The site on this RelE-family toxin from Campylobacterales posed a mixed chemical problem. Nonpolar side chains lay among lysines and acidic residues on a surface of helix and strand, so an antibody had to cover greasy atoms without stranding the neighboring charges away from water.

Target: MSYEVNVVDEFKKDVKKLFKKYKSIKGDILELIEVLEEDYSVGIHLGNDLYKIRVKNSDVGGKSGGYRVIYYTKLSNNSVYLLTIYSKTQKENIDVKILQPIIDKLNKVVDGEG

Starting antibody Fv: VH: QVQLVQSGAEVKKPGSSVKVSCKASGGSISTNPTSWVRQAPGQGLEWMGGIIPLFDELNYAQKFQGRVTITADESTSTAYMELSSLRSEDTAVYYCARLRVTRNFNIRMAVWGQGTMVTVSS VL: QSVLTQPPSVSGAPGQRVTISCTGGNSNIGAGNDVHWYQQLPGAAPKLLIYGNDKRPSGVPDRFSGSQSGTSASLAITGLQADDEADYYCQSNELGKLILFFGGGTQLTVL

Folding the sequences together gives this model.
């Protein structure tokens, strides 16, 4: 089964910030998208249709470091939404409650329009 | 597997514009980077430009700068290429292609549309 | 001219081996940019044949192979068949940028 992977504006903003330091981030994200198109469940389930996944940072040598991506699944329309990305060295944990306004906005647009 | 389906052939007069569509099946256009390539009769492949919607990245080959506009419509999973001020030498087959971007930002054209013949005749 | 240079034509007999070269410079292939290859059969859209210098997509037979050394890349076709008669293009991009460029193309004739 193939899933439609989408991004929200907040994710795009996060990528822009990280790109200033990590020039290969775009390739790393496109590789992740390819994986999620095939199987949304490869990440760690956080509850409430949220997942967290580690993404290799190609600009950092060795196995230390990397990105974290939190994504939301809306299986009723066969879709995955990338909500935020951050570097492990900048944050250890993220409070998923800060994502709730993003999820609410997303669902209002998707449900209201369609 | 993603398929790219392009709009049909067009016959245009010099000085007009053409807008070719490229609909992706099986994936979101916002996450499917797209480039446009043309091929005049008997000639080689010529890259025109591309768009990576995820990163708001858009670039054109210098030859077409000022005449080409590439856009994407996420709601319909469709990319567009518009070429203005058409001349007879713009007669060509126009292809869309889905890009794959890998580490170190190496870019290939993984899937191609069927092509759209645009004929510019006086 | 083209950033990437290919011979305009090559030929071979059925069963033979042919190679097609793609020569760039120190700022592209010599800087480590990948080279990709496309086959265009008569009247058809191009299709990806080799990517990342030497990798084959699913469904491409192993008699097609690619290599890279220095500022040049090469496509090799062994066990040449009549259906291999096509145009072949190499392609790369400017390092770190959405700026793509093709070689001029090579017409393969199977005699």
């Amino acid at each position: 089964m193939s899933y439609e992977v989408n991004v929200v504006d907040e994710f795009k903003k996060d990528v822009k910030k990280l790109f200033k330091k990590y020039k290969s981030i775009k390739g790393d994200i496109l590789e992740l998208i390819e994986v999620l198109e095939e199987d949304y469940s490869v990440g760690i389930h956080l509850g409430n249709d949220l997942y967290k996944i580690r993404v290799k940072n190609s600009d950092v040598g060795g196995k230390s470091g990397g990105y974290r991506v939190i994504y939301y699944t809306k299986l009723s329309n066969n879709s995955v939404y990338l909500l935020t990305i951050y570097s492990k060295t900048q944050k250890e944990n993220i409070d998923v409650k800060i994502l709730q306004p993003i999820i609410d906005k997303l669902n209002k647009v998707v449900d209201g329009e369609g | 597997q993603v398929q790219l389906v392009q709009s049909g052939a067009e016959v245009k007069k010099p000085g007009s514009s053409v807008k070719v569509s490229c609909k992706a099946s099986g994936g979101s256009i916002s996450t499917n980077p797209t480039s446009w390539v043309r091929q005049a009769p008997g000639q080689g492949l010529e890259w025109m430009g591309g768009i990576i919607p995820l990163f708001d990245e858009l670039n054109y080959a210098q030859k077409f700068q000022g005449r080409v506009t590439i856009t994407a419509d996420e709601s319909t999973s469709t990319a567009y290429m518009e070429l203005s001020s058409l001349r007879s030498e713009d007669t060509a087959v126009y292809y869309c292609a889905r890009l794959r971007v890998t580490r170190n930002f190496n870019i290939r054209m993984a899937v191609w549309g069927q092509g759209t013949m645009v004929t510019v005749s006086s | 001219q083209s950033v990437l240079t290919q011979p305009p034509s090559v030929s071979g007999a059925p069963g033979q081996r042919v190679t097609i070269s793609c020569t760039g410079g120190n700022s592209n292939i010599g800087a480590g940019n990948d080279v990709h290859w496309y086959q265009q059969l008569p009247g058809a859209a191009p299709k990806l044949l080799i990517y990342g210098n030497d990798k084959r997509p699913s469904g491409v037979p192993d008699r097609f192979s690619g290599s890279q050394s220095g500022t040049s890349a090469s496509l090799a076709i062994t066990g040449l068949q009549a259906d291999d008669e096509a145009d072949y293009y190499c392609q790369s991009n400017e390092l770190g940028k959405l700026i793509l460029f093709f070689g001029g193309g090579t017409q393969l004739t199977v005699l």

Every structure and every verdict on binding here came from prediction rather than measurement. Residues are numbered sequentially along each chain, not by an antibody scheme.

The first step made P53L in CDR-H2, where heavy-chain Pro53 had no consistent contact with the target. The predicted interaction between the target and the variant benefited, and P53L entered the working design. Leucine found no steady partner either, but salt bridges appeared from heavy-chain Asp56 to target Lys16 and from heavy-chain Arg103 to target Asp28, while heavy-chain Arg100 replaced Arg98 at target Glu37. The gain was probably indirect, perhaps because the loop settled differently without proline's constraint.

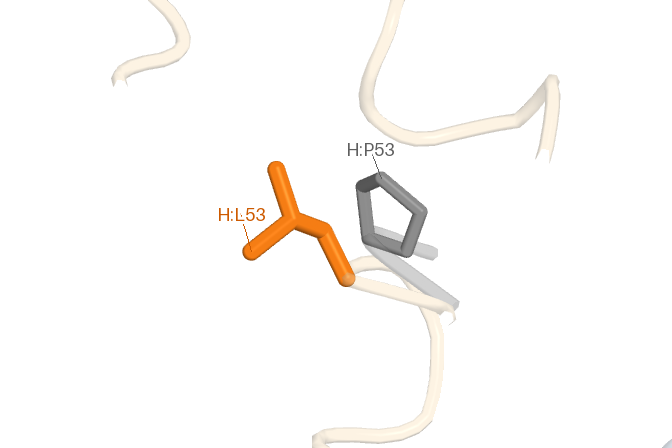
Heavy-chain P53L, with the old side chain gray and the new one orange; target residues, blue when shown, are too distant to appear. Here and below, any dashes link polar atoms that lie close in one sampled model; a bond that most other predictions lack is treated as absent in the text.

Next, F55Q replaced heavy-chain Phe55, whose ring rested against target Val15, Lys26, Ile29 and Leu30. Upon this substitution, the complex was predicted to form far less readily, and phenylalanine stayed. No reliable binding arrangement emerged. A polar amide was probably a poor replacement for a ring nestled among hydrocarbon side chains.

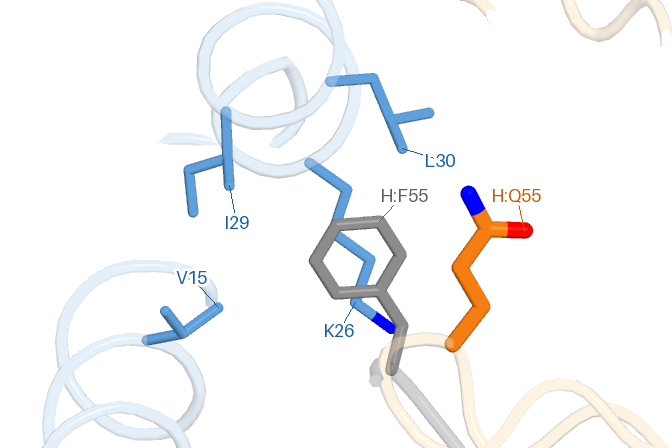
Heavy-chain F55Q with target Val15, Lys26, Ile29 and Leu30.

Heavy-chain T31S and L54I came together. Thr31, in CDR-H1, had hydrogen-bonded to the backbone of target Val5 and touched target Asn6, Val7 and Ile33, while Leu54 had met target Val7 and Phe11. Our calculations indicated that the pair disfavored complex formation, and it was dropped. Serine kept the hydrogen bond and touched target Val5 and Ile33 but lost Asn6 and Val7, and isoleucine lost target Phe11. Thinner packing at either position could have been responsible.

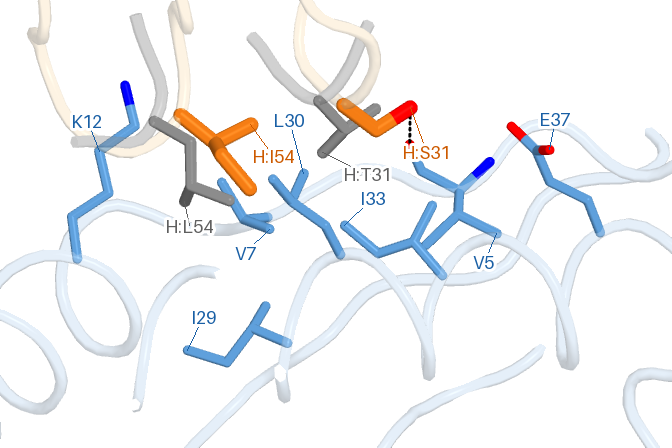
Heavy-chain T31S and L54I near target Val5, Val7, Leu30 and Ile33.

Heavy-chain F55H put a different ring in the position surrounded by target Val15, Lys26, Ile29 and Leu30. Modeling suggested that the binder lost a great deal of affinity, so the working design stood. The variant could not be placed with confidence. Histidine is smaller and more polar than phenylalanine, and aromatic character alone was apparently insufficient.

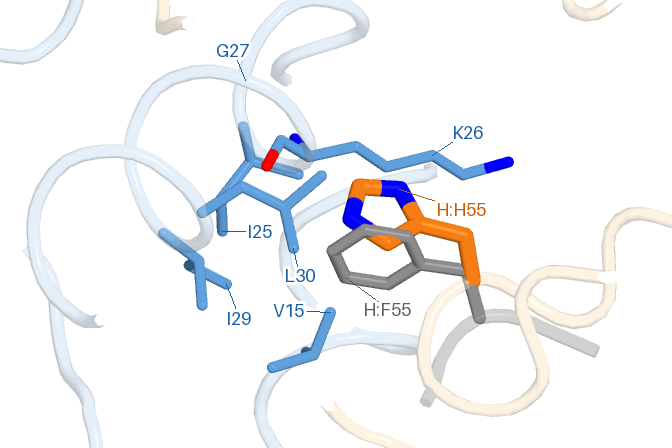
Heavy-chain F55H, overlaid on the working design, with target Val15, Lys26, Ile29 and Leu30.

Heavy-chain L54D and F55I changed both the leucine beside target Val7 and Phe11 and the ring beside target Val15, Lys26, Ile29 and Leu30. The substitutions severely compromised predicted affinity and were discarded. There was no trustworthy complex to inspect. Burying a carboxylate and shrinking the ring to a branched chain were both plausible costs, which this step could not separate.

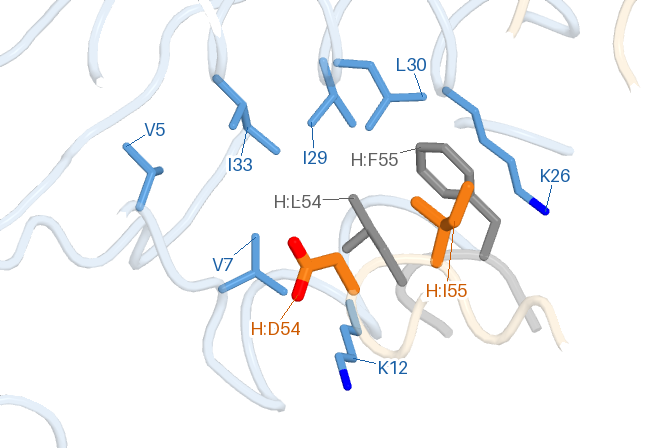
Heavy-chain L54D and F55I near target Val7, Lys26, Ile29 and Leu30.

G27R added a long, positive side chain where heavy-chain Gly27 had only grazed target Glu4. The modeled interaction was essentially unaffected, and glycine remained. Arginine hydrogen-bonded to target Ser2 and formed salt bridges with target Glu37 and Glu38. Those contacts may only have repaid the cost of desolvating and ordering a flexible side chain.

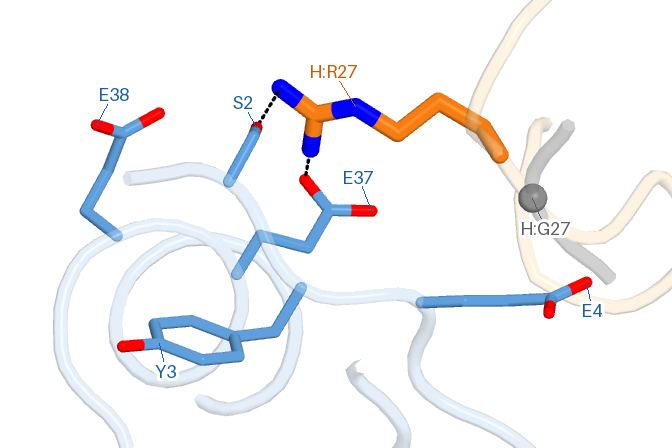
Heavy-chain G27R with target Ser2, Glu4, Glu37 and Glu38.

In CDR-H3, F105Y added a hydroxyl to heavy-chain Phe105, which lay across target Lys26, Gly27 and Leu30. Upon F105Y, the complex was predicted to form far more readily, and the substitution was kept. Tyrosine retained target Lys26 and Leu30 but not Gly27, and heavy-chain Arg100 stopped packing against target Glu34. These contacts did not explain the gain.

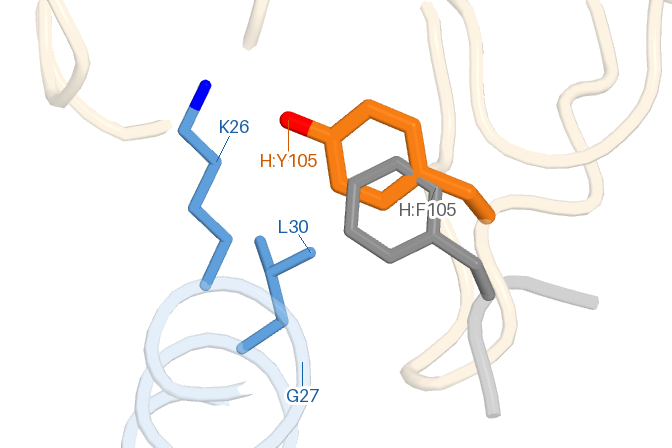
Heavy-chain F105Y with target Lys26, Gly27 and Leu30.

The following step paired heavy-chain T31V and V101L. Thr31 then touched target Ile33 and hydrogen-bonded to the backbone of target Val5, while Val101 touched target Leu30. Our calculations indicated that the pair favored complex formation, and both joined the working design. The new valine gave up the hydrogen bond but packed against target Asn6, Val7 and Ile33, and leucine stayed on target Leu30. Better nonpolar coverage may have outweighed the lost bond, though neither substitution was tested alone.

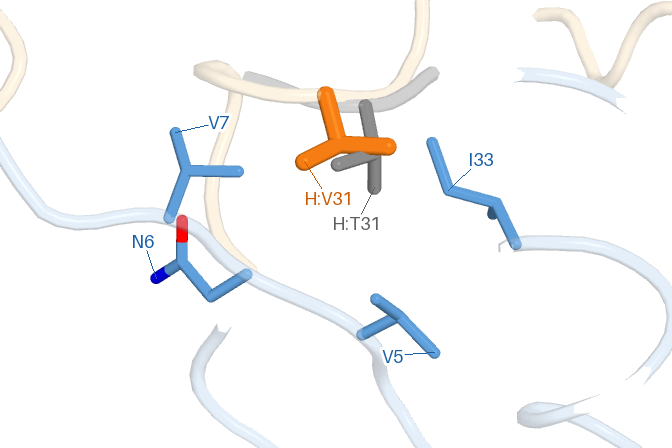
Heavy-chain T31V with target Val5, Asn6, Val7 and Ile33.

Heavy-chain F55E introduced a negative charge where the ring had met target Val15, Lys26, Ile29 and Leu30. Modeling suggested a large loss of affinity, and the substitution was rejected. Glutamate held no lasting contact and the antibody shifted, pulling heavy-chain Val31 off target Asn6 and Val7 and bringing heavy-chain Gly27 to target Tyr81. The nearby lysine apparently could not make this greasy patch hospitable to an acid.

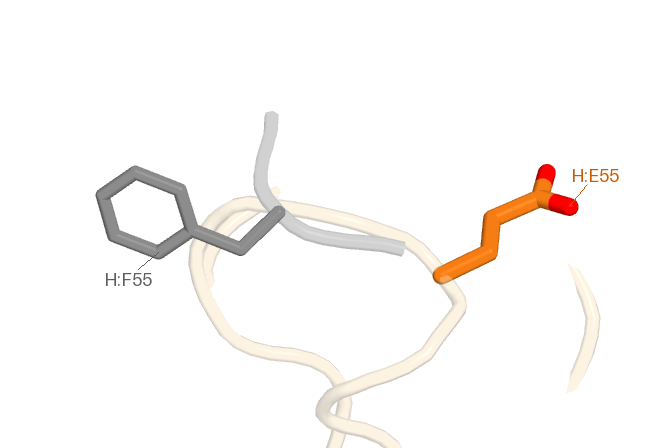
Heavy-chain F55E with the two designs superimposed and no target residues drawn.

S30N lengthened heavy-chain Ser30, which had only brushed target Val7. The substitution left predicted affinity about the same and was not adopted. Asparagine hydrogen-bonded to target Asn6 and Lys12 and leaned on target Val7 and Lys12. Trading bonds to water for bonds to protein probably brought little net return.

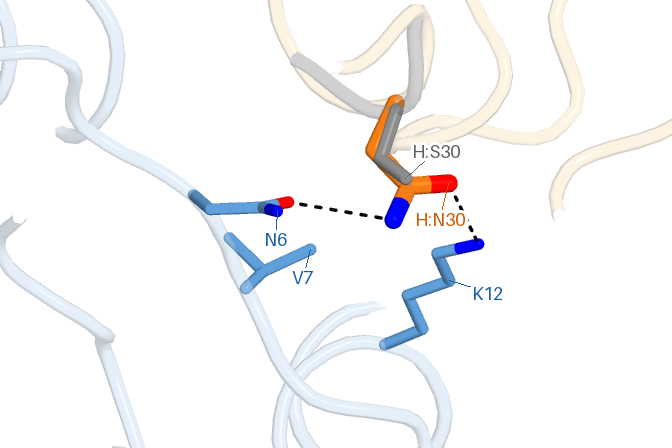
Heavy-chain S30N with target Asn6, Val7 and Lys12.

Heavy-chain V31H and T102L followed. Val31 had sat against target Asn6, Val7 and Ile33, whereas Thr102 scarcely reached target Leu30 and Glu34. The predicted interaction suffered greatly, and neither was kept. Histidine retained only target Ile33, and leucine lay against target Glu34. A bulky polar ring may have fitted valine's space poorly, although leucine beside a carboxylate could also have contributed.

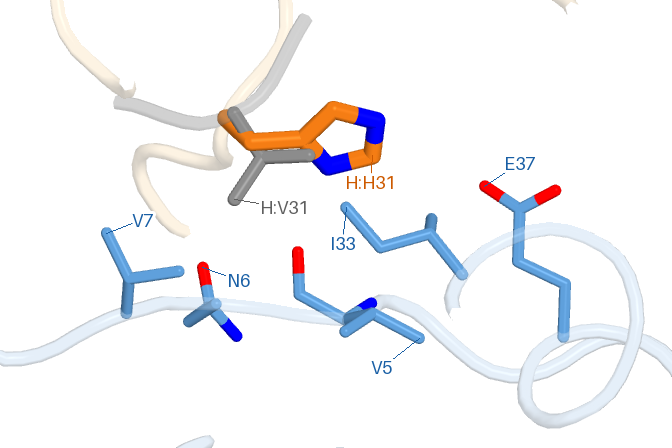
Heavy-chain V31H with target Val5, Asn6, Val7, Ile33 and Glu37.

Heavy-chain G27F and S28D altered adjacent residues. Gly27 had skimmed target Glu4, while Ser28 had made a backbone hydrogen bond to it and had packed against and hydrogen-bonded to target Asn6. With both substitutions, the complex was predicted to form less readily, and they were set aside. Phenylalanine hardly engaged the target. Aspartate exchanged the bond to target Asn6 for one to the backbone of target Val7, and heavy-chain Ser30 gained one to target Lys12. An exposed ring or an extra acid near target Glu4 might have accounted for the decline.

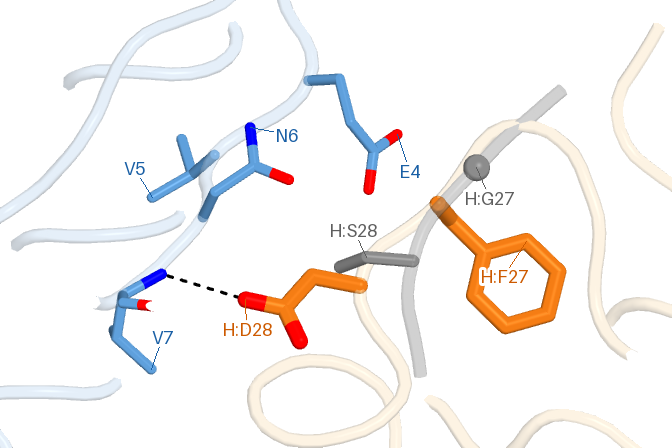
Heavy-chain G27F and S28D with target Glu4, Val5, Asn6 and Val7.

Heavy-chain S28V and Y105W replaced the serine bonded to target Glu4 and Asn6 and the tyrosine lying on target Lys26 and Leu30. Our calculations indicated that the pair strongly disfavored complex formation, leaving the working design unchanged. The antibody moved, with valine meeting target Val109, tryptophan keeping only target Leu30, and heavy-chain Phe55 losing target Ile29. Either the missing hydroxyl at position 28 or the larger ring could have unseated it.

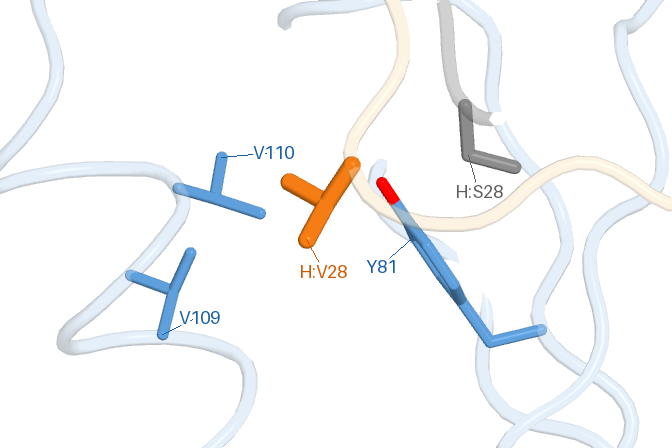
Heavy-chain S28V in superimposed designs, with target Tyr81, Val109 and Val110.

Heavy-chain S30T and D56Y changed the serine at the edge of target Val7 and the aspartate salt-bridged to target Lys16. Modeling suggested that the binder roughly retained its affinity, and the pair was not carried forward. Threonine touched target Lys12, and tyrosine lay against target Lys12 and Lys16. Packing along the lysines may have offset the lost salt bridge.

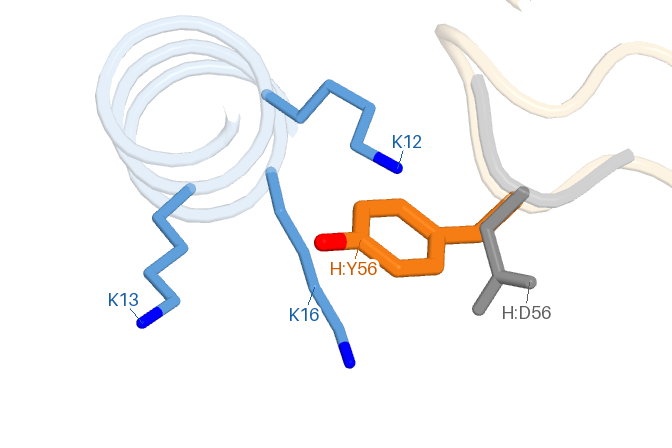
Heavy-chain D56Y with target Lys12, Lys13 and Lys16.

R100N shortened and neutralized heavy-chain Arg100, which had formed salt bridges with target Glu4 and Glu37. The substitution compromised predicted affinity, so arginine stayed. Asparagine made no persistent contact, and heavy-chain Ser28 lost its backbone bond to target Glu4. Both reach and positive charge probably mattered at this acidic patch.

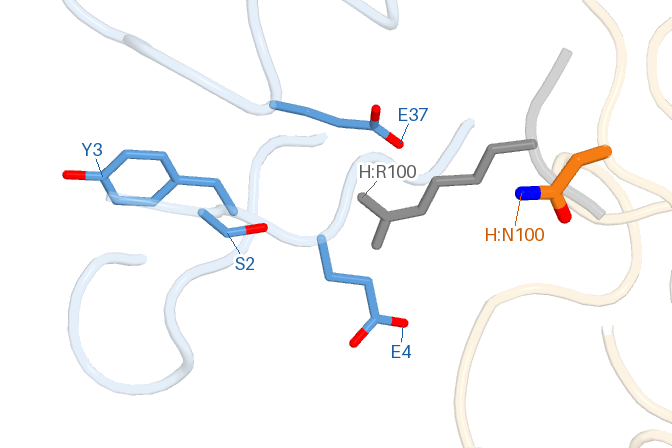
Heavy-chain R100N with target Ser2, Tyr3, Glu4 and Glu37.

The best design carried heavy-chain T31V, P53L, V101L and F105Y, with the light-chain sequence unchanged. It was predicted to bind far better than the starting antibody, through a confidently modeled interface.

Final design: VH: QVQLVQSGAEVKKPGSSVKVSCKASGGSISVNPTSWVRQAPGQGLEWMGGIILLFDELNYAQKFQGRVTITADESTSTAYMELSSLRSEDTAVYYCARLRLTRNYNIRMAVWGQGTMVTVSS VL: QSVLTQPPSVSGAPGQRVTISCTGGNSNIGAGNDVHWYQQLPGAAPKLLIYGNDKRPSGVPDRFSGSQSGTSASLAITGLQADDEADYYCQSNELGKLILFFGGGTQLTVL

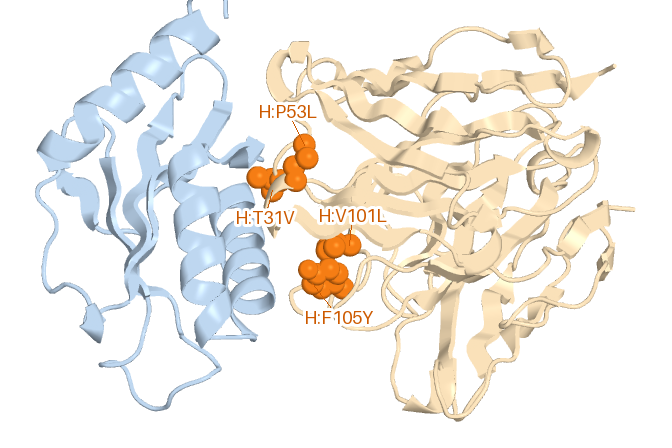
The final complex, with the target pale blue, the binder pale orange and the side chains that differ from the start as orange spheres.

Overall, the predictions favored a nonpolar heavy-chain core bordered by complementary charges. The clearest preference was for Phe55 against target Val15, Lys26, Ile29 and Leu30. Around it, heavy-chain Leu54 covered target Val7 and Phe11, Val31 covered target Val7 and Ile33, and Leu101 covered target Leu30, although these three choices rested on paired substitutions. Heavy-chain Tyr105 and Leu53 each helped on their own, for reasons their direct contacts left unclear.

At the border, the predictions favored heavy-chain Arg100 facing target Glu4 and Glu37. The best model also paired heavy-chain Arg98, Arg103 and Arg108 with target acids, matched heavy-chain Asp56, Glu57 and Glu74 with target lysines, and kept the small, hydrogen-bonding heavy-chain Ser28 beside the target strand. Heavy-chain positions 27, 30 and 56 tolerated some changes, but added contacts there brought no predicted gain. On the heavy-chain side, the calculations argued against polar or charged residues at 55 and a short, neutral one at 100, and, less certainly, against an acid at 54, histidine at 31, tryptophan at 105 or the loss of serine at 28.